# Fitting a nanobody to a bacterial thioesterase

A tyrosine on a helix, offering both an aromatic ring and a hydrogen-bonding hydroxyl, marks this site on a YbgC/YbaW family acyl-CoA thioester hydrolase from *Butyrivibrio*.

Target: MYNYERQVKYYETDKMGVVHHSNYIRWFEEARVEFMRDNDISYRHMEEEGIQIPVVSVSCKYKSPAKFDDDVIVKTWIKKFNGIIIELAYEVVDKNDGQIRVTGESSHCFVDDKTFKPINLKREREDLYNRFEKAAEE

Starting nanobody: EVQLVESGGGLVQAGGSLGLSCSASGLIFSLNSMGWYRQAPGKQREFVARITTGGSTAYADTVKGRFTISRDNAKNTVYLQMNSLKPEDTAVYYCSSFSMFGFVYWGQGTLVTVSS

This is the structural model for those sequences.
Amino acid sequence: MYNYERQVKYYETDKMGVVHHSNYIRWFEEARVEFMRDNDISYRHMEEEGIQIPVVSVSCKYKSPAKFDDDVIVKTWIKKFNGIIIELAYEVVDKNDGQIRVTGESSHCFVDDKTFKPINLKREREDLYNRFEKAAEE
Amino acid sequence: EVQLVESGGGLVQAGGSLGLSCSASGLIFSLNSMGWYRQAPGKQREFVARITTGGSTAYADTVKGRFTISRDNAKNTVYLQMNSLKPEDTAVYYCSSFSMFGFVYWGQGTLVTVSS
């Protein structure tokens, strides 16, 4: 599990200072990038080898709104990893009282950037597979 | 909102040259790997070229030596210079972008027609 802290920005909110629902998906992206860096997983290395990891799906469940100037924690962990598919889970909480704002999930597939066919990391990139497997154990 | 807009398509005679560009907005361009793909009538979309965030390039065998992909991060633009064009290069050309664990974005495409 990785904790990504951030402050809600004015441009992320409506006129009432309430976070627009689409920004939580962007916060998930920010959080998973930091999670991967914390686990020594380099996108530059992967892209140079022709590996891309597109989003297959993303979902949110909205529990309570975050507002402008709130401090939040986006918790991120690997829910499932089999070397072809990685599923991440997210929980956005208020930093001060821990109130849950949003829960979410995303699914990603490892693909060859030329063909968009799945890559099996365990068979083809064992060092990357081991890094993701270790990150899933937390 | 992410937008990729291709331009520069048109009609050209075989042996000629054409330059495509793709302007990107709504993303941090320097953090995106960019690609060109094409789709001829009745065929599946195929890879043409890609350029990574670090500038590393790759090409389909069918275009290697004739096509050059490049990028200008200051202009948020990726280019495809197409030389020695053949009728087989006739297709709709699509710009794409990739980021770390992100969505794949596609442009609307620009038509290139190479007449014999």

All structures and changes in binding are computed, not measured. Numbering is sequential along each chain and follows no antibody scheme.

The tyrosine is target Y43. The binder's third complementarity-determining region (CDR3) lies against it, while CDR2 reaches target E47 and D113. Each candidate is made by editing the incumbent, the best binder so far, and is compared with it.

## 1. S99G + F101M

S99G + F101M is predicted to stabilize the complex and becomes the incumbent. In CDR3, G99 gains a backbone hydrogen bond to target Y43. M101 keeps the phenylalanine's packing against target R32, M36, I53 and H108, loses F132, and adds a backbone hydrogen bond to H108. Greater flexibility may help the loop settle, though either edit could be responsible.

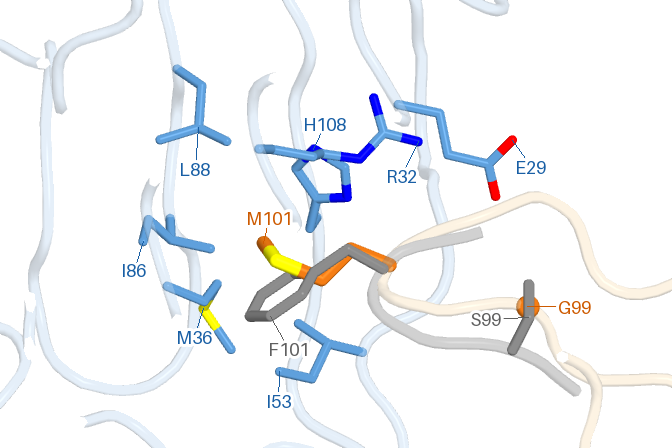
F101M and S99G near target R32, M36 and H108, with old side chains gray, new ones orange and target residues blue. Dashes in these pictures mark polar contacts in a single prediction; only those that persist from model to model count as bonds in the text.

## 2. G26E + M101Y

G26E + M101Y is far less likely to bind, by the model, which finds no reliable placement for it. G26 in CDR1 only grazes target R26, whereas M101 nestles against target R32, M36, I53 and H108. A rigid, hydroxyl-tipped ring may fit poorly there, but this remains an inference.

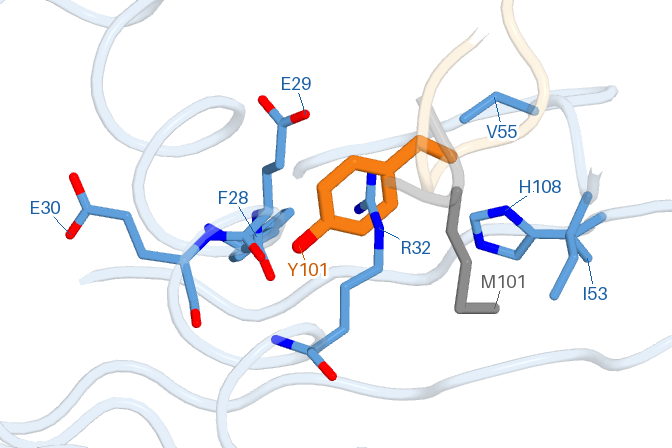
M101Y overlaid on the incumbent's pose, near target R32, I53 and H108.

## 3. R50M + G102A

R50M + G102A is predicted to be severely damaging, and its pose is uncertain. Methionine cannot replace the salt bridge from R50 in CDR2 to target D113. Alanine adds a methyl group where the CDR3 backbone pairs with target V55. The two effects cannot be separated.

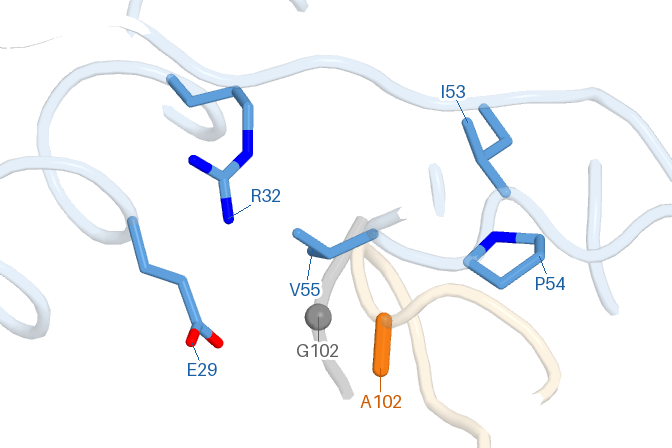
G102A near target E29, R32 and V55.

## 4. S56N

S56N is predicted to be tolerated without clear benefit, so serine stays. The longer CDR2 side chain rests against target E48, which serine only brushes, but this apparently adds little.

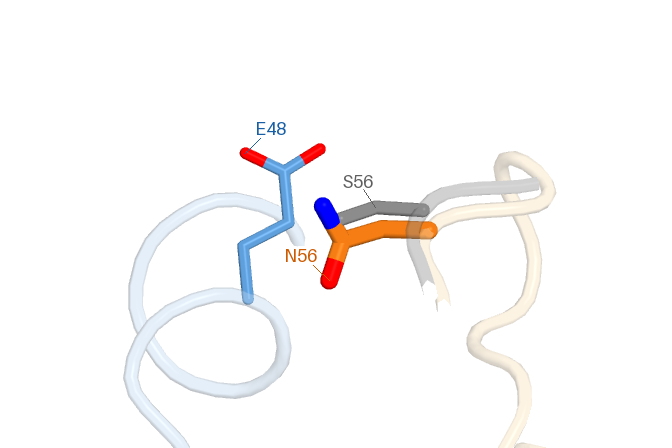
S56N beside target E48.

## 5. G26S + G102D

G26S + G102D is predicted to destabilize the complex greatly. Binder S26 makes no lasting contact. D102 keeps the backbone bond to target V55 but brings negative charge close to target E29, and binder M101 loses its hydrogen bond to target H108. Charge repulsion is a plausible cause.

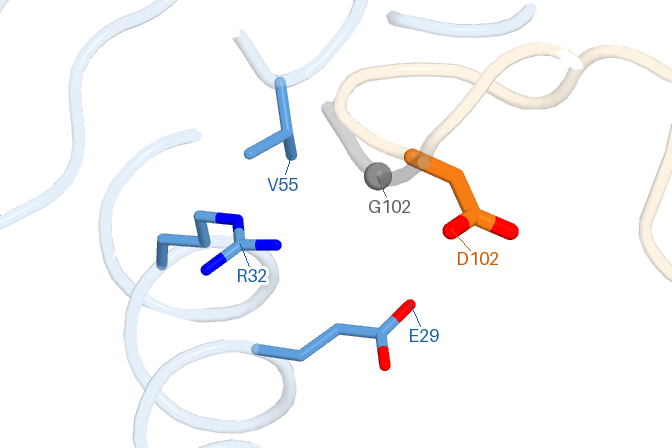
G102D near target E29, R32 and V55.

## 6. R50L + G54R

With R50L + G54R, the model makes binding far less likely and gives no dependable pose. Leucine cannot form the salt bridge to target D113. An arginine elsewhere in CDR2, where glycine skims target R44 and E47, does not appear to compensate.

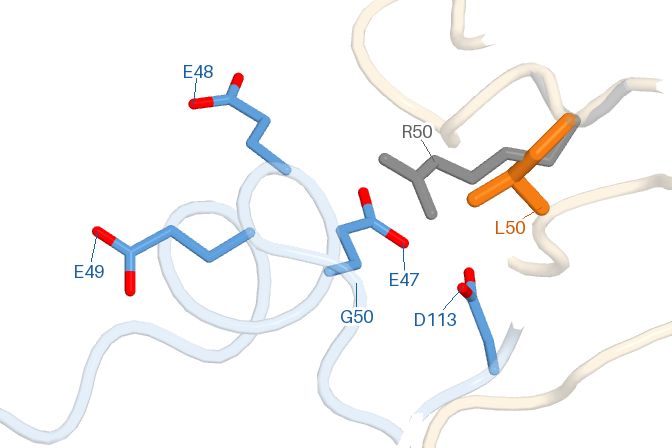
R50L overlaid on the incumbent's pose, near target E48 and D113.

## 7. T53S

T53S is predicted to be about neutral and is not kept. Serine preserves this CDR2 position's backbone and side-chain hydrogen bonds to target E47 while losing the packing. Threonine's methyl group therefore seems dispensable.

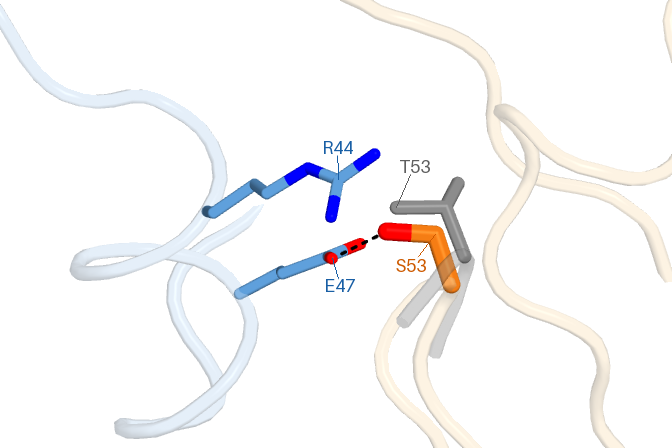
T53S near target R44 and E47.

## 8. M100F

M100F is predicted to be advantageous and is carried forward. The CDR3 phenylalanine retains methionine's contacts with target V33 and Y43 and also reaches M36 and M46, probably filling this hydrophobic pocket better. The backbone hydrogen bond to target Y43 shifts from binder G99 to F98. Made alone, this edit can take the credit.

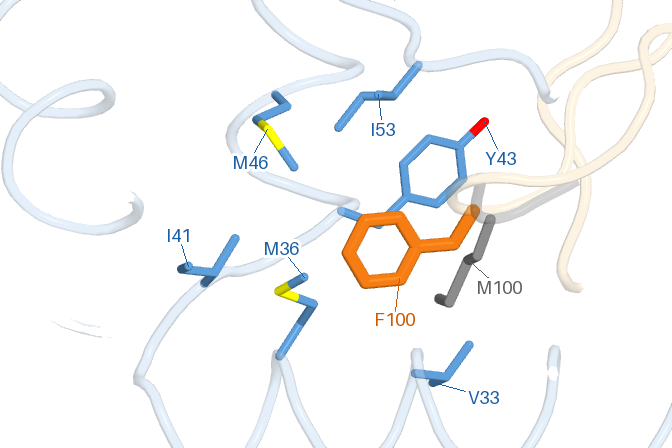
M100F among target V33, M36, Y43 and M46.

## 9. T52D + G102S

T52D + G102S is predicted to destabilize the complex. In CDR2, T52 lies against target E47 and E48; aspartate loses the E48 contact and sets a like charge beside E47. Binder S102 gains a hydrogen bond to target E29, while M101 loses its bond to target H108. Repulsion at position 52 may outweigh anything the serine offers.

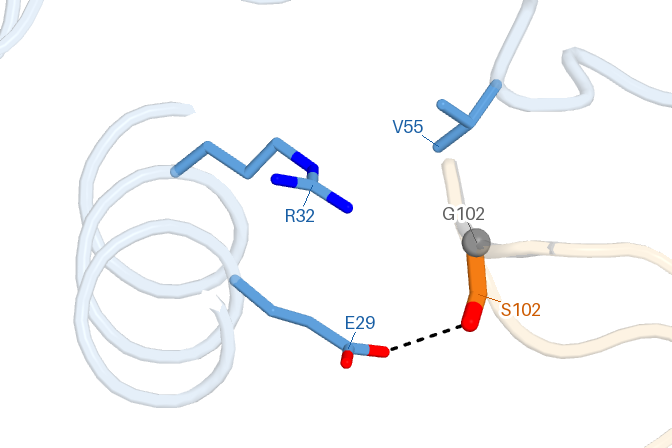
G102S near target E29, R32 and V55.

## 10. A58E + G102S

A58E + G102S is more likely to bind, by the model, and both edits enter the incumbent. In CDR2, alanine scarcely reaches target K114, but glutamate packs against it and forms a salt bridge. S102 again bonds to target E29, and the bond to target H108 again disappears. Since candidate 9 shares G102S, the difference lies in the accompanying edit: an acid seems to suit the lysine's neighborhood better than the glutamates'.

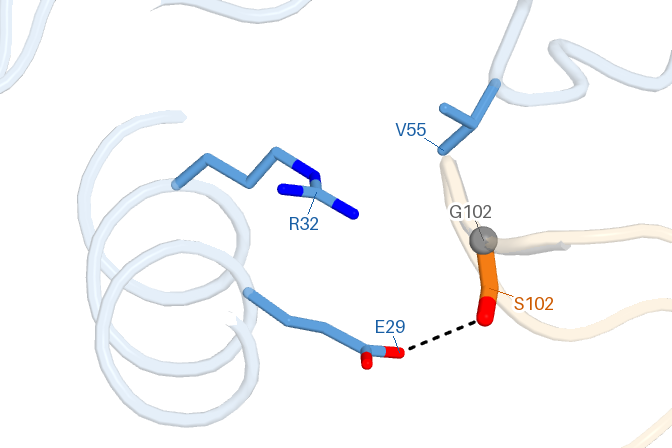
G102S with target E29, R32 and V55.

## 11. S33Q + S102G

S33Q + S102G is predicted to be damaging. Q33 in CDR1 turns a faint contact with target Q52 into a hydrogen bond, but restoring glycine removes the bond to target E29. Binder T52 also stops packing against target E48. The result is consistent with a useful S102, although the glutamine may carry its own cost.

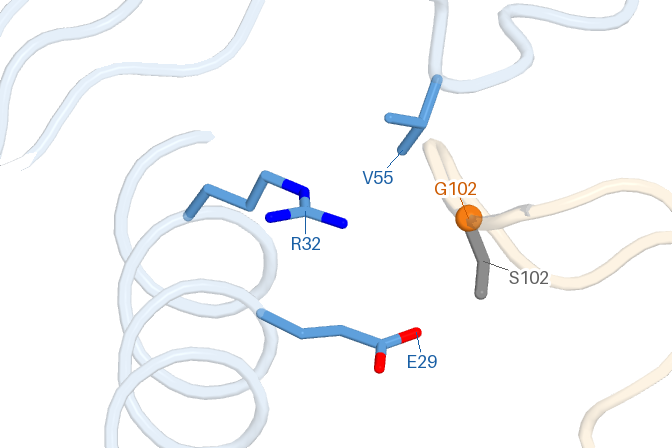
S102G near target E29, R32 and V55.

## 12. T52S + F98Y

T52S + F98Y is predicted to destabilize the complex sharply. Serine gives up threonine's packing against target E47 and E48 and its hydrogen bond to E48. In CDR3, Y98 keeps the phenylalanine's contacts, yet binder V104 and W106 lose their packing with target P54 and F116, respectively. New hydrogen bonds from binder S33 and Y37 apparently cannot repay these losses.

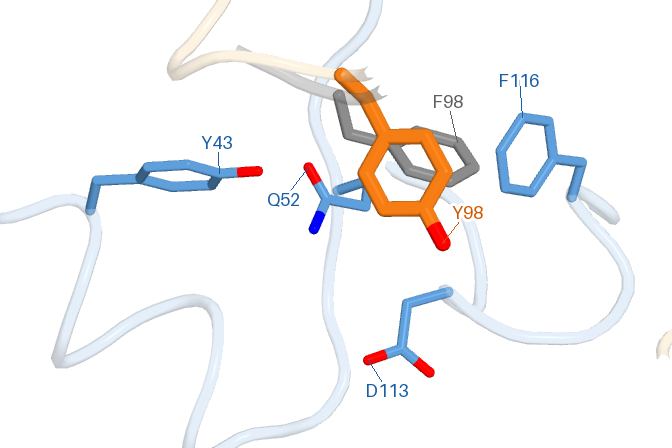
F98Y among target Y43, Q52 and F116.

## 13. L31I + F100W

By the model, L31I + F100W is less likely to bind. Position 31 in CDR1 only grazes target Y43 either way. Tryptophan extends the pocket contacts to target I41, S42 and I53, but neighboring binder M101 no longer packs against target R32. The larger ring may displace the loop, so more contact need not mean a better fit.

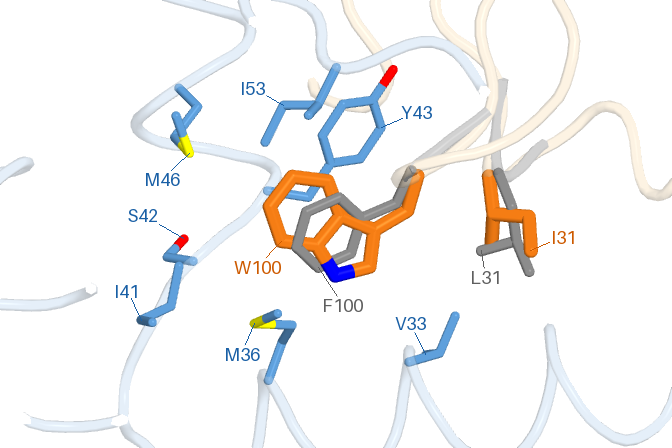
F100W and L31I with target V33, M36, Y43 and M46.

## 14. R50K + G99E

R50K + G99E is predicted to be highly damaging. Lysine preserves the salt bridge to target D113, whereas E99 introduces negative charge near target E29. Binder F98 and T52 also lose packing with target F116 and E48, respectively. The glutamate is the likelier cause, though it is not tested alone.

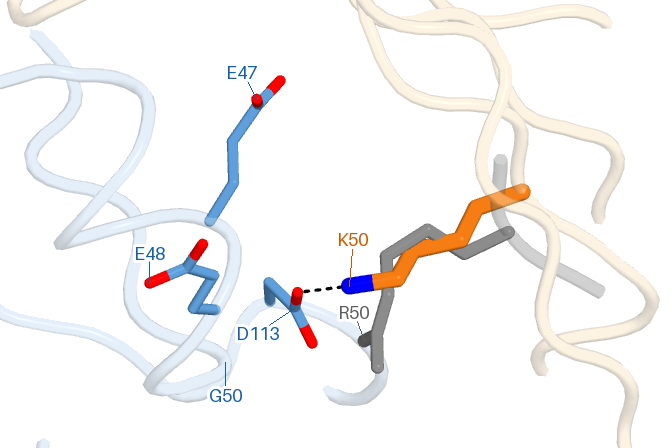
R50K near target E47, E48 and D113.

## 15. T53Y + S56F

T53Y + S56F is much less likely to bind, by the model. Y53 lies against target Y43, R44 and E47 and bonds to the R44 backbone, but forfeits threonine's hydrogen bonds to E47. F56 trades serine's hydrogen bond to target E48 for packing, and binder F100 loses contact with target M46. Small hydroxyl groups seem to suit this acidic patch better than this pair of rings.

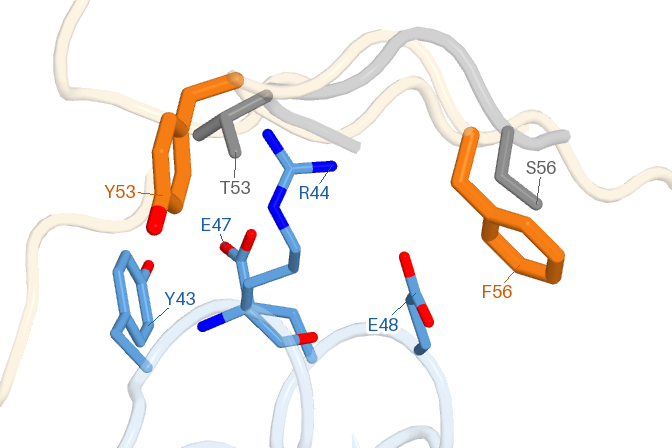
T53Y and S56F near target Y43, R44, E47 and E48.

## What the target wants

Candidate 10 is the best overall. It carries A58E + S99G + M100F + F101M + G102S, has a confidently modelled interface, and is predicted to be far more likely to bind than the starting nanobody.

Final nanobody: EVQLVESGGGLVQAGGSLGLSCSASGLIFSLNSMGWYRQAPGKQREFVARITTGGSTEYADTVKGRFTISRDNAKNTVYLQMNSLKPEDTAVYYCSSFGFMSFVYWGQGTLVTVSS

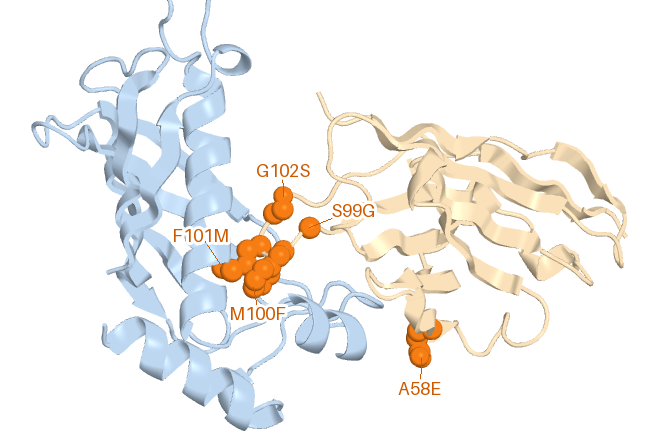
The final complex, with the target pale blue, the binder pale orange and side chains that differ from the start as orange spheres.

The predictions favor a hydrophobic CDR3 of the right size. Phenylalanine at binder position 100, in the pocket beside target Y43, is the only improvement traced to a single edit. Around it they favor glycine at 99, methionine at 101, and a serine at 102 that bonds to target E29 while its backbone pairs with V55. Binder Y37, F98, V104 and W106 gather around target F116.

In CDR2, the predictions favor complementary polar groups: binder R50 opposite target D113, E58 opposite target K114, and small polar residues at 52, 53 and 56 along target E47 and E48. Serine is tolerated at 53 and asparagine at 56, while threonine is the safest choice at 52.

The disfavored candidates, though all involve paired edits, suggest what to avoid: acids near target E29 or E47, loss of the positive charge at binder position 50, and bulkier rings that disturb existing hydrogen bonds or neighboring packing.